Variants of a minibinder against an FeS cluster biogenesis domain-containing protein

The target is an FeS cluster biogenesis domain-containing protein.

Target sequence: MVVVKMSDNLFLEVQPEVFKQVPRLKDGFLLTLNDGSNQFSSAEGCCMIGDHFLLVSTQNYIPAYDLTIPCEEATVKTSEYDTTFINGHLVLEVTPSNQTIRLKNESGILDSNVQVYFDSSDAS

Starting binder: SRLLRRVKNMSPSELARFFREVRRMAEEFFRRFGVPEMSQLQFRRFAYRYFLFLSGSPEAAMYILKLIP

A model of the two together, with the target as the first chain:
């Protein structure tokens, strides 16, 4: 069995349409899950059917999200936990027919309904 | 955990059979809830919860999940 380090193969491409739809992502975001495992999860992320990837728009340092995903378009952080659900060349894109955000890699679509959360950049 | 030790001691063929069964279980679960073509994330989330249930350890579950091809 070949062991491949996550950092050797993992990088993220964000298509321009995603930034047009969610401009704040240009300022940095976390790639995580809406699955009840973090402070950003909604009630819908409480069972496997409703689990989706979650883009958390934030400039705050959050210690659990200390891993950087290489990305030319924005600063993207994730956690060790979240890395177990992704691999390879990741692409965030907008599905033209319904304007949803999807995440895919070389193997196909990982999630067709990626969610977005807007974290406060200053705890006002 | 006992699951982690058992998985680490599985031959490649035993491990492949184990993951095929997990995938079949996941497919049945999602089919019953009206999701006939589960996404890759749905499968990995099902697998993570299953391994967590069996092992009682998030660390063990994450390790085993990373072994899925």
């Amino acid at each position: 069995m070949v062991v491949v380090k996550m950092s050797d193969n993992l990088f993220l491409e964000v298509q321009p349409e995603v930034f047009k739809q969610v401009p704040r992502l240009k300022d940095g975001f976390l790639l995580t899950l809406n699955d009840g495992s973090n402070q950003f999860s909604s009630a819908e992320g409480c069972c496997m059917i409703g689990d989706h990837f979650l883009l958390v728009s934030t400039q705050n340092y959050i210690p659990a999200y200390d891993l950087t995903i290489p990305c030319e378009e924005a600063t993207v952080k994730t956690s060790e936990y979240d890395t177990t659900f992704i691999n390879g060349h990741l692409v965030l894109e907008v599905t033209p027919s319904n304007q949803t955000i999807r995440l895919k890699n070389e193997s196909g679509i990982l999630d067709s309904n990626v969610q977005v959360y807007f974290d406060s950049s200053d705890a006002s | 955990s006992r699951l982690l030790r058992r998985v680490k001691n599985m031959s490649p063929s035993e491990l492949a059979r184990f993951f095929r069964e997990v995938r079949r279980m996941a497919e049945e679960f999602f089919r019953r809830f009206g999701v006939p073509e589960m996404s890759q994330l749905q499968f990995r989330r099902f697998a993570y919860r299953y391994f967590l249930f069996l092992s009682g350890s998030p660390e063990a579950a994450m390790y085993i999940l990373k072994l899925i091809p």

All structures and binding effects here are computed predictions rather than laboratory measurements.

Round 1. Is Gln40Arg + Arg45Lys a gain-of-affinity change to the starting binder?

Prediction: No, it reduces affinity. On binder helix 3, Gln40 touches target Leu110, while Arg45 forms salt bridges with target Asp35 and Asp51 and a hydrogen bond with Tyr81. The variant has no reliable pose, and neither swap can be blamed alone. The start remains the incumbent, the best design so far and the base for the next swaps.

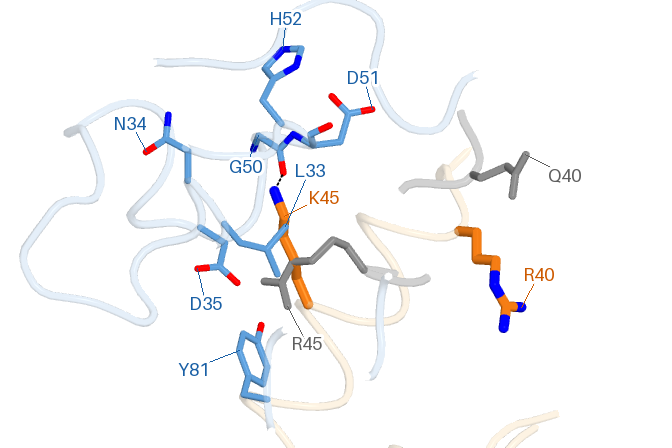
Arg45Lys + Gln40Arg, with old side chains gray, new ones orange and target residues blue, including Asp35, Asp51 and Tyr81. Throughout, dashed lines are the polar contacts of just the one model drawn; the description keeps to bonds found in a majority of the models.

Round 2. What does Phe33Leu + Arg44Pro do to affinity?

Prediction: It lowers it sharply. Binder Phe33 rests against target Ile49, and binder Arg44 lies on target Phe85 while hydrogen bonding to the Thr84 backbone. Proline cannot donate that bond and may distort helix 3, though no dependable structure confirms this.

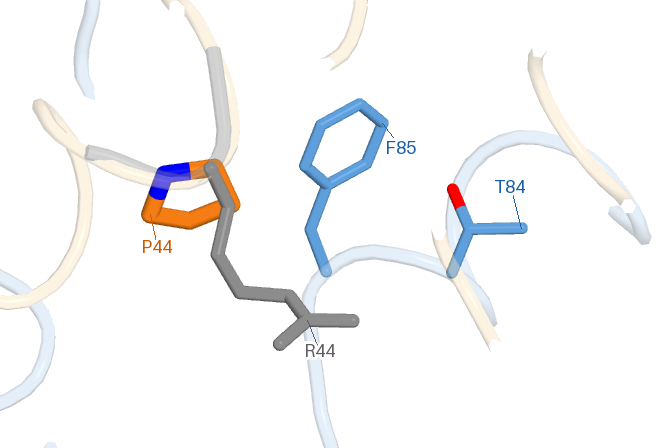
Arg44Pro, overlaid on the incumbent's pose, beside target Thr84 and Phe85.

Round 3. What is the expected effect of Tyr48Ile on binding?

Prediction: Binding diminishes. Binder Tyr48, on helix 3, lies against target Tyr81 and Phe85. The variant's placement is uncertain, but a shorter, branched side chain probably covers these rings less well than another ring does.

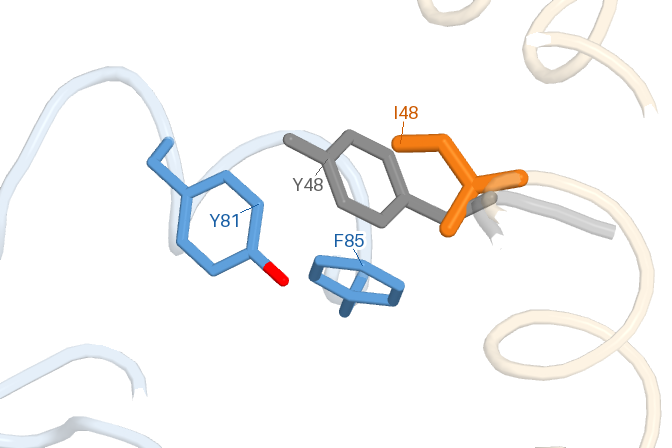
Tyr48Ile beside target Tyr81 and Phe85.

Round 4. Does Phe29Tyr + Met62Ile make the binder bind better?

Prediction: No, it binds worse. Binder Phe29 touches target Met48, and binder Met62 fits against target Glu80, Tyr81 and Thr84. Isoleucine may lack methionine's flexible reach, but with paired swaps and no trustworthy pose, the cause stays open.

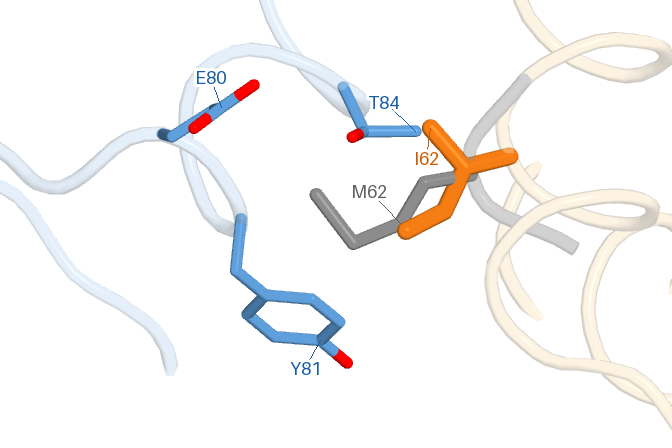
Met62Ile near target Glu80, Tyr81 and Thr84.

Round 5. Would Leu41Arg + Arg44Val tighten or loosen the grip on the target?

Prediction: Loosen it. Binder Leu41 nestles among target Leu33, His52, Phe53, Phe85 and Asp111. Arginine would bring charge into this largely nonpolar pocket, and valine cannot make binder Arg44's side-chain hydrogen bond. Either could matter, and the variant cannot be placed reliably.

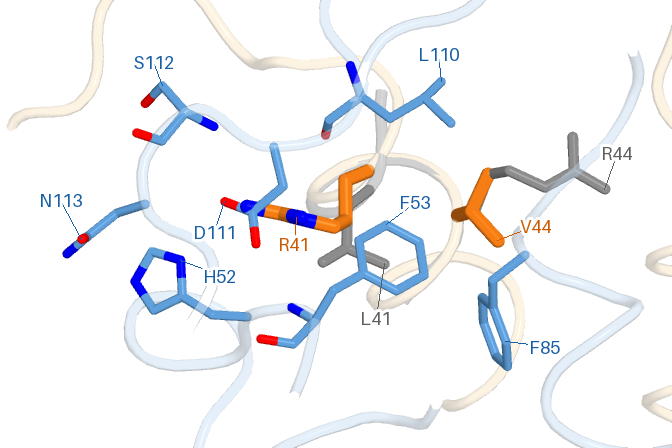
Leu41Arg + Arg44Val, overlaid on the incumbent's pose, near target His52, Phe53, Phe85 and Leu110.

Round 6. Is Phe30Arg + Arg44Pro a gain-of-affinity change?

Prediction: No, it greatly reduces affinity. Binder Phe30, on helix 2, covers target Met48 and Ile49, greasy partners ill suited to arginine. Both proline variants fare very badly, which suggests damage to helix 3, but neither isolates proline or yields a credible pose.

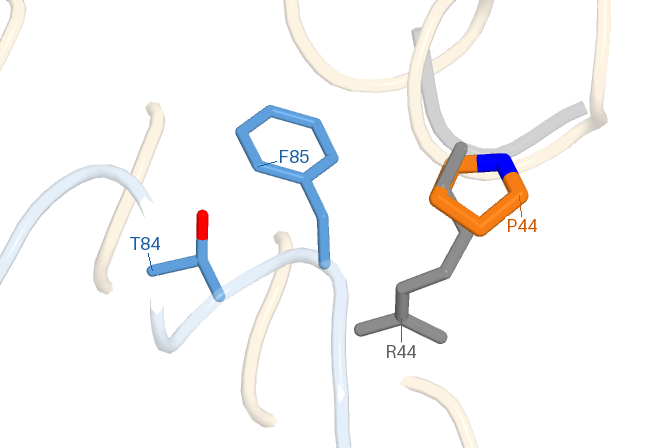
Arg44Pro, superimposed on the incumbent's pose, with target Thr84 and Phe85.

Round 7. What does Arg44His do to affinity?

Prediction: It lowers it. Histidine may be too short to reproduce arginine's contacts with the target's Thr84 backbone and Phe85 ring, although the new arrangement is unresolved. The start is still the incumbent.

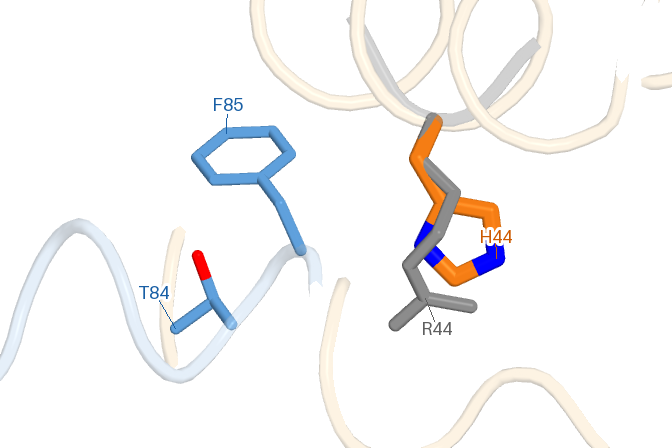
Arg44His, overlaid on the incumbent's pose, beside target Thr84 and Phe85.

Round 8. What is the expected effect of Arg44Lys + Glu59Lys on binding?

Prediction: Binding is enhanced. Binder Lys44 keeps the contact with target Phe85 but gives up the hydrogen bond to Thr84. Binder position 59, on helix 4, has no lasting target contact before or after. The contacts do not explain the gain, and neither swap earns sole credit. Both enter the incumbent.

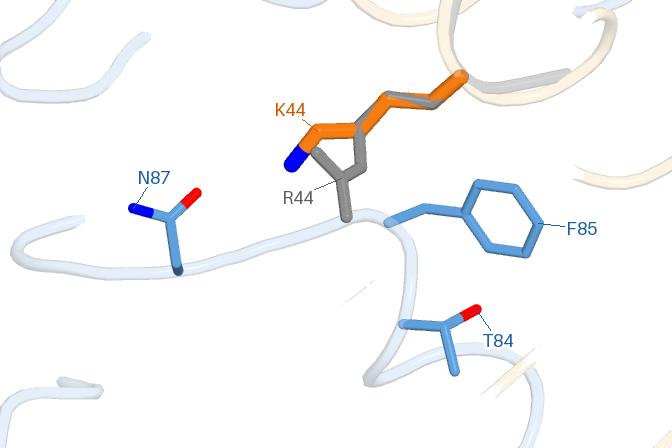
Arg44Lys near target Thr84, Phe85 and Asn87.

Round 9. Does Leu65Val make the binder bind better?

Prediction: Yes, binding goes up by a large margin. On binder helix 4, Leu65 touches target Thr84 and Phe85, whereas valine reaches only Thr84. Losing a contact does not itself explain a gain; perhaps the smaller side chain lets the helix settle more comfortably. Val65 is carried forward.

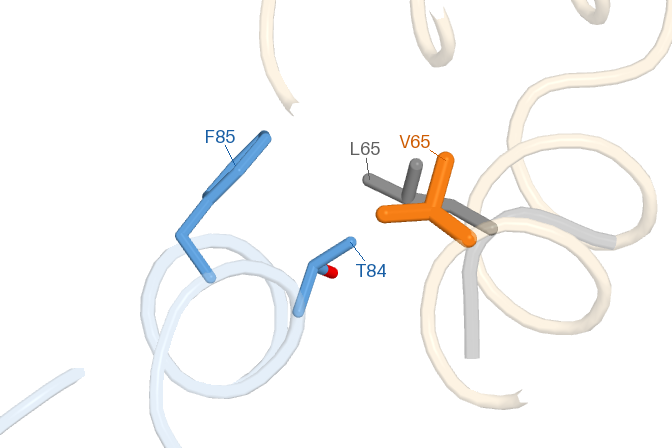
Leu65Val beside target Thr84 and Phe85.

Round 10. Would Pro12Lys + Lys66Gln tighten or loosen the grip?

Prediction: Neither, likely. Binder position 12 loses its contact with target Val2. Binder Gln66 stays against target Thr84 but lacks lysine's hydrogen bond to Thr83. These lost contacts appear dispensable, and the incumbent stands.

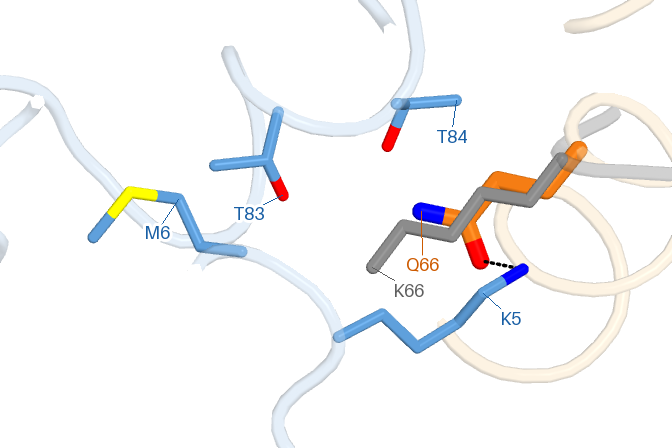
Lys66Gln near target Lys5, Met6, Thr83 and Thr84.

Round 11. Is Leu41Asn a gain-of-affinity swap?

Prediction: No, it reduces affinity severely. Binder Leu41 fills the pocket of target Leu33, His52, Phe53 and Phe85, and its backbone hydrogen bonds to that of target Leu110. Asparagine, similar in size but polar, gives no reliable pose. Together with the arginine variant, this suggests that the pocket needs a hydrophobic occupant.

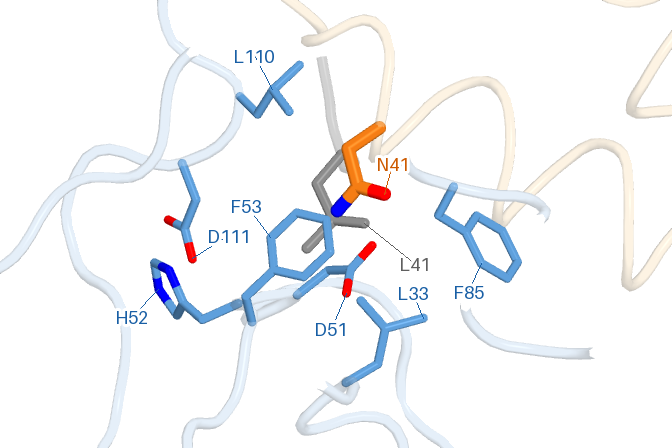
Leu41Asn among target Leu33, His52, Phe53, Phe85 and Leu110.

Round 12. What does Lys44Glu do to affinity?

Prediction: It lowers it. Glutamate still touches target Phe85. Elsewhere, binder Lys59 gains a salt bridge with target Glu80, while binder Lys66 loses its bond to target Thr83. That bond looks dispensable in round 10, so negative charge or shorter reach at 44 is the likelier cause.

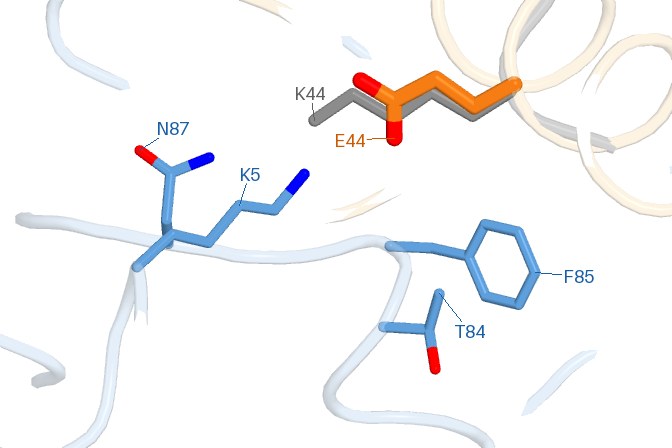
Lys44Glu near target Lys5, Thr84, Phe85 and Asn87.

Round 13. What is the expected effect of Gln42Phe + Arg45His on binding?

Prediction: Binding diminishes greatly. Binder position 42 trades a hydrogen bond to the target's Ile49 backbone for packing against Ile49 and Asp51. Binder His45 hydrogen bonds to target Asp35, Asp51 and Tyr81, but the salt bridges vanish, as does the Leu33 contact. Binder Leu41 also loses its backbone bond to target Leu110. Lost charge pairing and added bulk may both contribute.

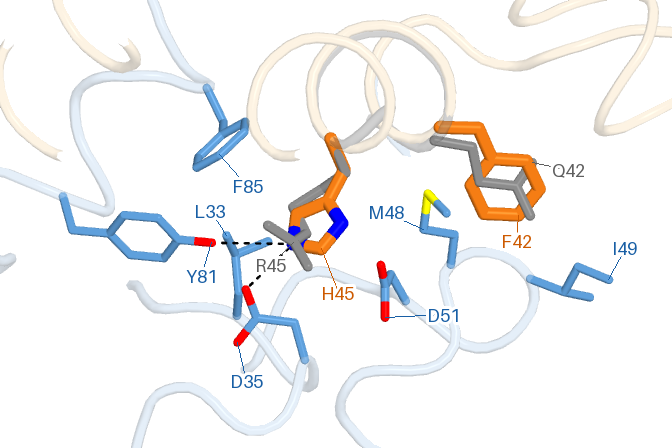
Arg45His + Gln42Phe near target Asp35, Ile49, Asp51 and Tyr81.

Round 14. Does Phe29Met + Lys44His make the binder bind better?

Prediction: No, binding stays about the same. Binder Met29 preserves the contact with target Met48, and binder His44 the one with target Phe85, though binder Lys66 releases target Thr83. Histidine is costly in round 7, but here it replaces lysine, in a different background and with a partner swap. Neither swap is kept.

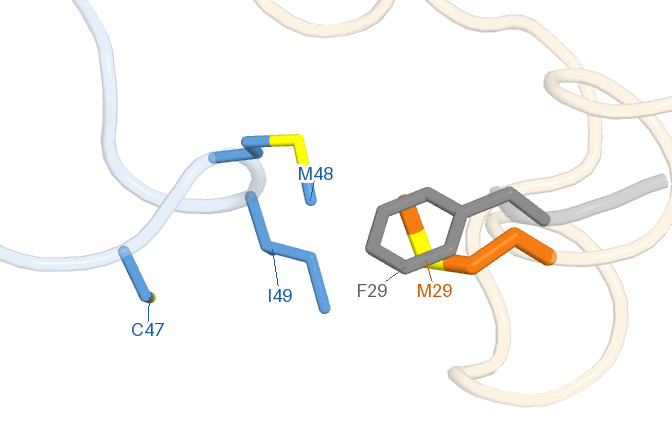
Phe29Met beside target Cys47, Met48 and Ile49.

Round 15. Would Phe33Asn + Arg49Glu tighten or loosen the grip?

Prediction: Tighten it. Binder Asn33 and Glu49 still touch target Ile49 and Met48, respectively. Binder Gln40 gains a hydrogen bond to the target's Ile109 backbone, while binder Arg45 loses packing against target Asp51 but keeps the salt bridge. A subtle repositioning may be responsible, and the swaps cannot be credited separately. Both join the incumbent.

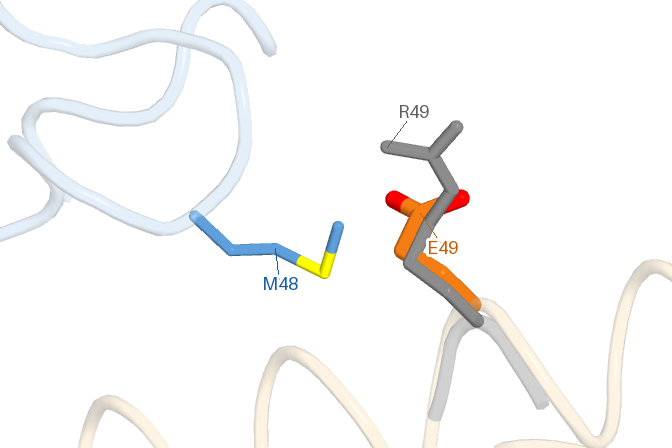
Arg49Glu beside target Met48.

Round 16. Is Arg45Lys a gain-of-affinity swap?

Prediction: No, affinity is essentially unchanged. Lysine retains the salt bridges to target Asp35 and Asp51 and the hydrogen bond to Tyr81, though the target Leu33 contact and binder Gln40's new bond disappear. Positive charge seems to be what counts. This casts suspicion on Gln40Arg in round 1, although the background differs. Arg45 stays.

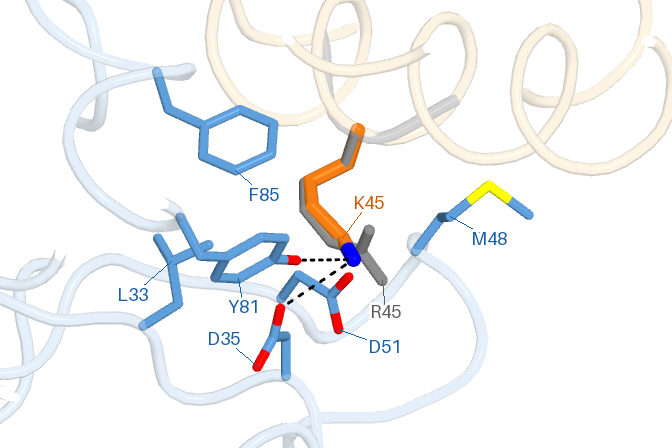
Arg45Lys near target Leu33, Asp35, Asp51 and Tyr81.

Round 17. What does Lys44Ile + Phe46Trp do to affinity?

Prediction: It lowers it. Binder Ile44 and Trp46 keep their respective contacts with target Phe85 and Met48, and binder Met62 now reaches target Glu80. However, binder Gln40 loses its bond to target Ile109, and binder Arg45 leaves target Leu33. Branching or extra bulk may nudge helix 3 out of place.

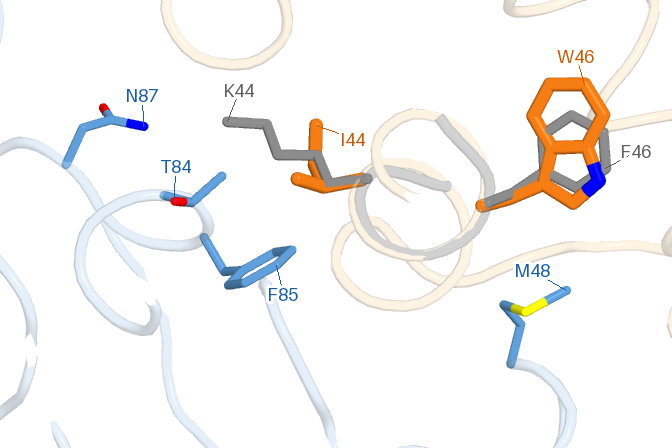
Lys44Ile + Phe46Trp near target Met48, Thr84, Phe85 and Asn87.

Round 18. What is the expected effect of Phe29Tyr + Tyr48Phe on binding?

Prediction: No meaningful effect. Binder Tyr29 stays on target Met48 and Ile49 and adds a hydrogen bond to the Cys47 backbone. Binder Phe48 still meets target Tyr81 and Phe85, and binder Met62 picks up target Glu80. Unless the swaps offset each other, the ring at 48 appears to matter more than its hydroxyl. Neither swap is kept.

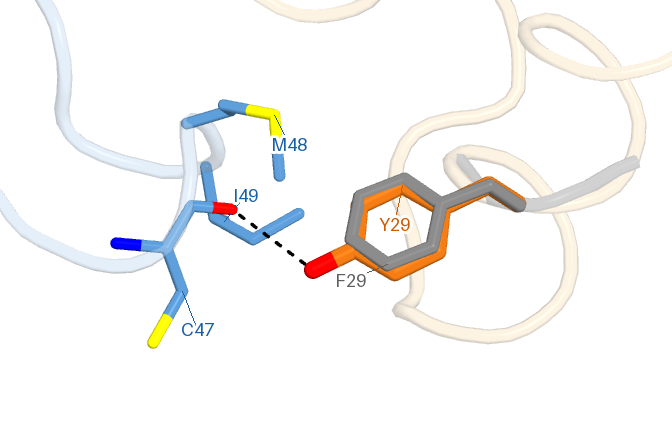
Phe29Tyr beside target Cys47, Met48 and Ile49.

The best design overall is the incumbent from round 15, carrying Phe33Asn + Arg44Lys + Arg49Glu + Glu59Lys + Leu65Val. It is predicted to bind far better than the start, and its interface is modelled with confidence.

Final binder: SRLLRRVKNMSPSELARFFREVRRMAEEFFRRNGVPEMSQLQFKRFAYEYFLFLSGSPKAAMYIVKLIP

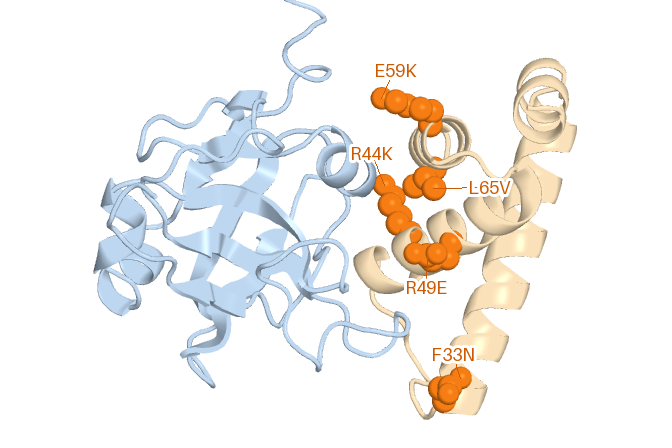
The final complex, with the target pale blue, the binder pale orange and side chains that differ from the start as orange spheres.

The predictions favor a binder anchored by helix 3. Position 41 wants a hydrophobic side chain such as leucine for the pocket of target Leu33, His52, Phe53 and Phe85. Position 45 wants a positive charge for target Asp35 and Asp51, and position 48 an aromatic ring for target Tyr81 and Phe85. Glutamines at binder positions 40 and 42 hydrogen bond to the target backbone, and lysine suits 44, with histidine tolerated in one setting.

Around this core, the favored design covers target Met48 and Ile49 with hydrophobic side chains at binder positions 29, 30 and 46, while 33 and 49 accept asparagine and glutamate together. On helix 4, Met62 lies against target Tyr81 and Thr84, and binder Lys59 pairs with target Glu80 in the final model. The compact valine at 65 gives the clearest predicted gain from a single swap.

The predictions argue against polar residues at binder position 41, proline or glutamate at 44, and isoleucine at 48. On the weaker evidence of paired swaps, which also underlies the warning on proline, they discourage valine or isoleucine at 44, arginine at 30 or 40, and a bulky residue at 42 combined with loss of charge at 45.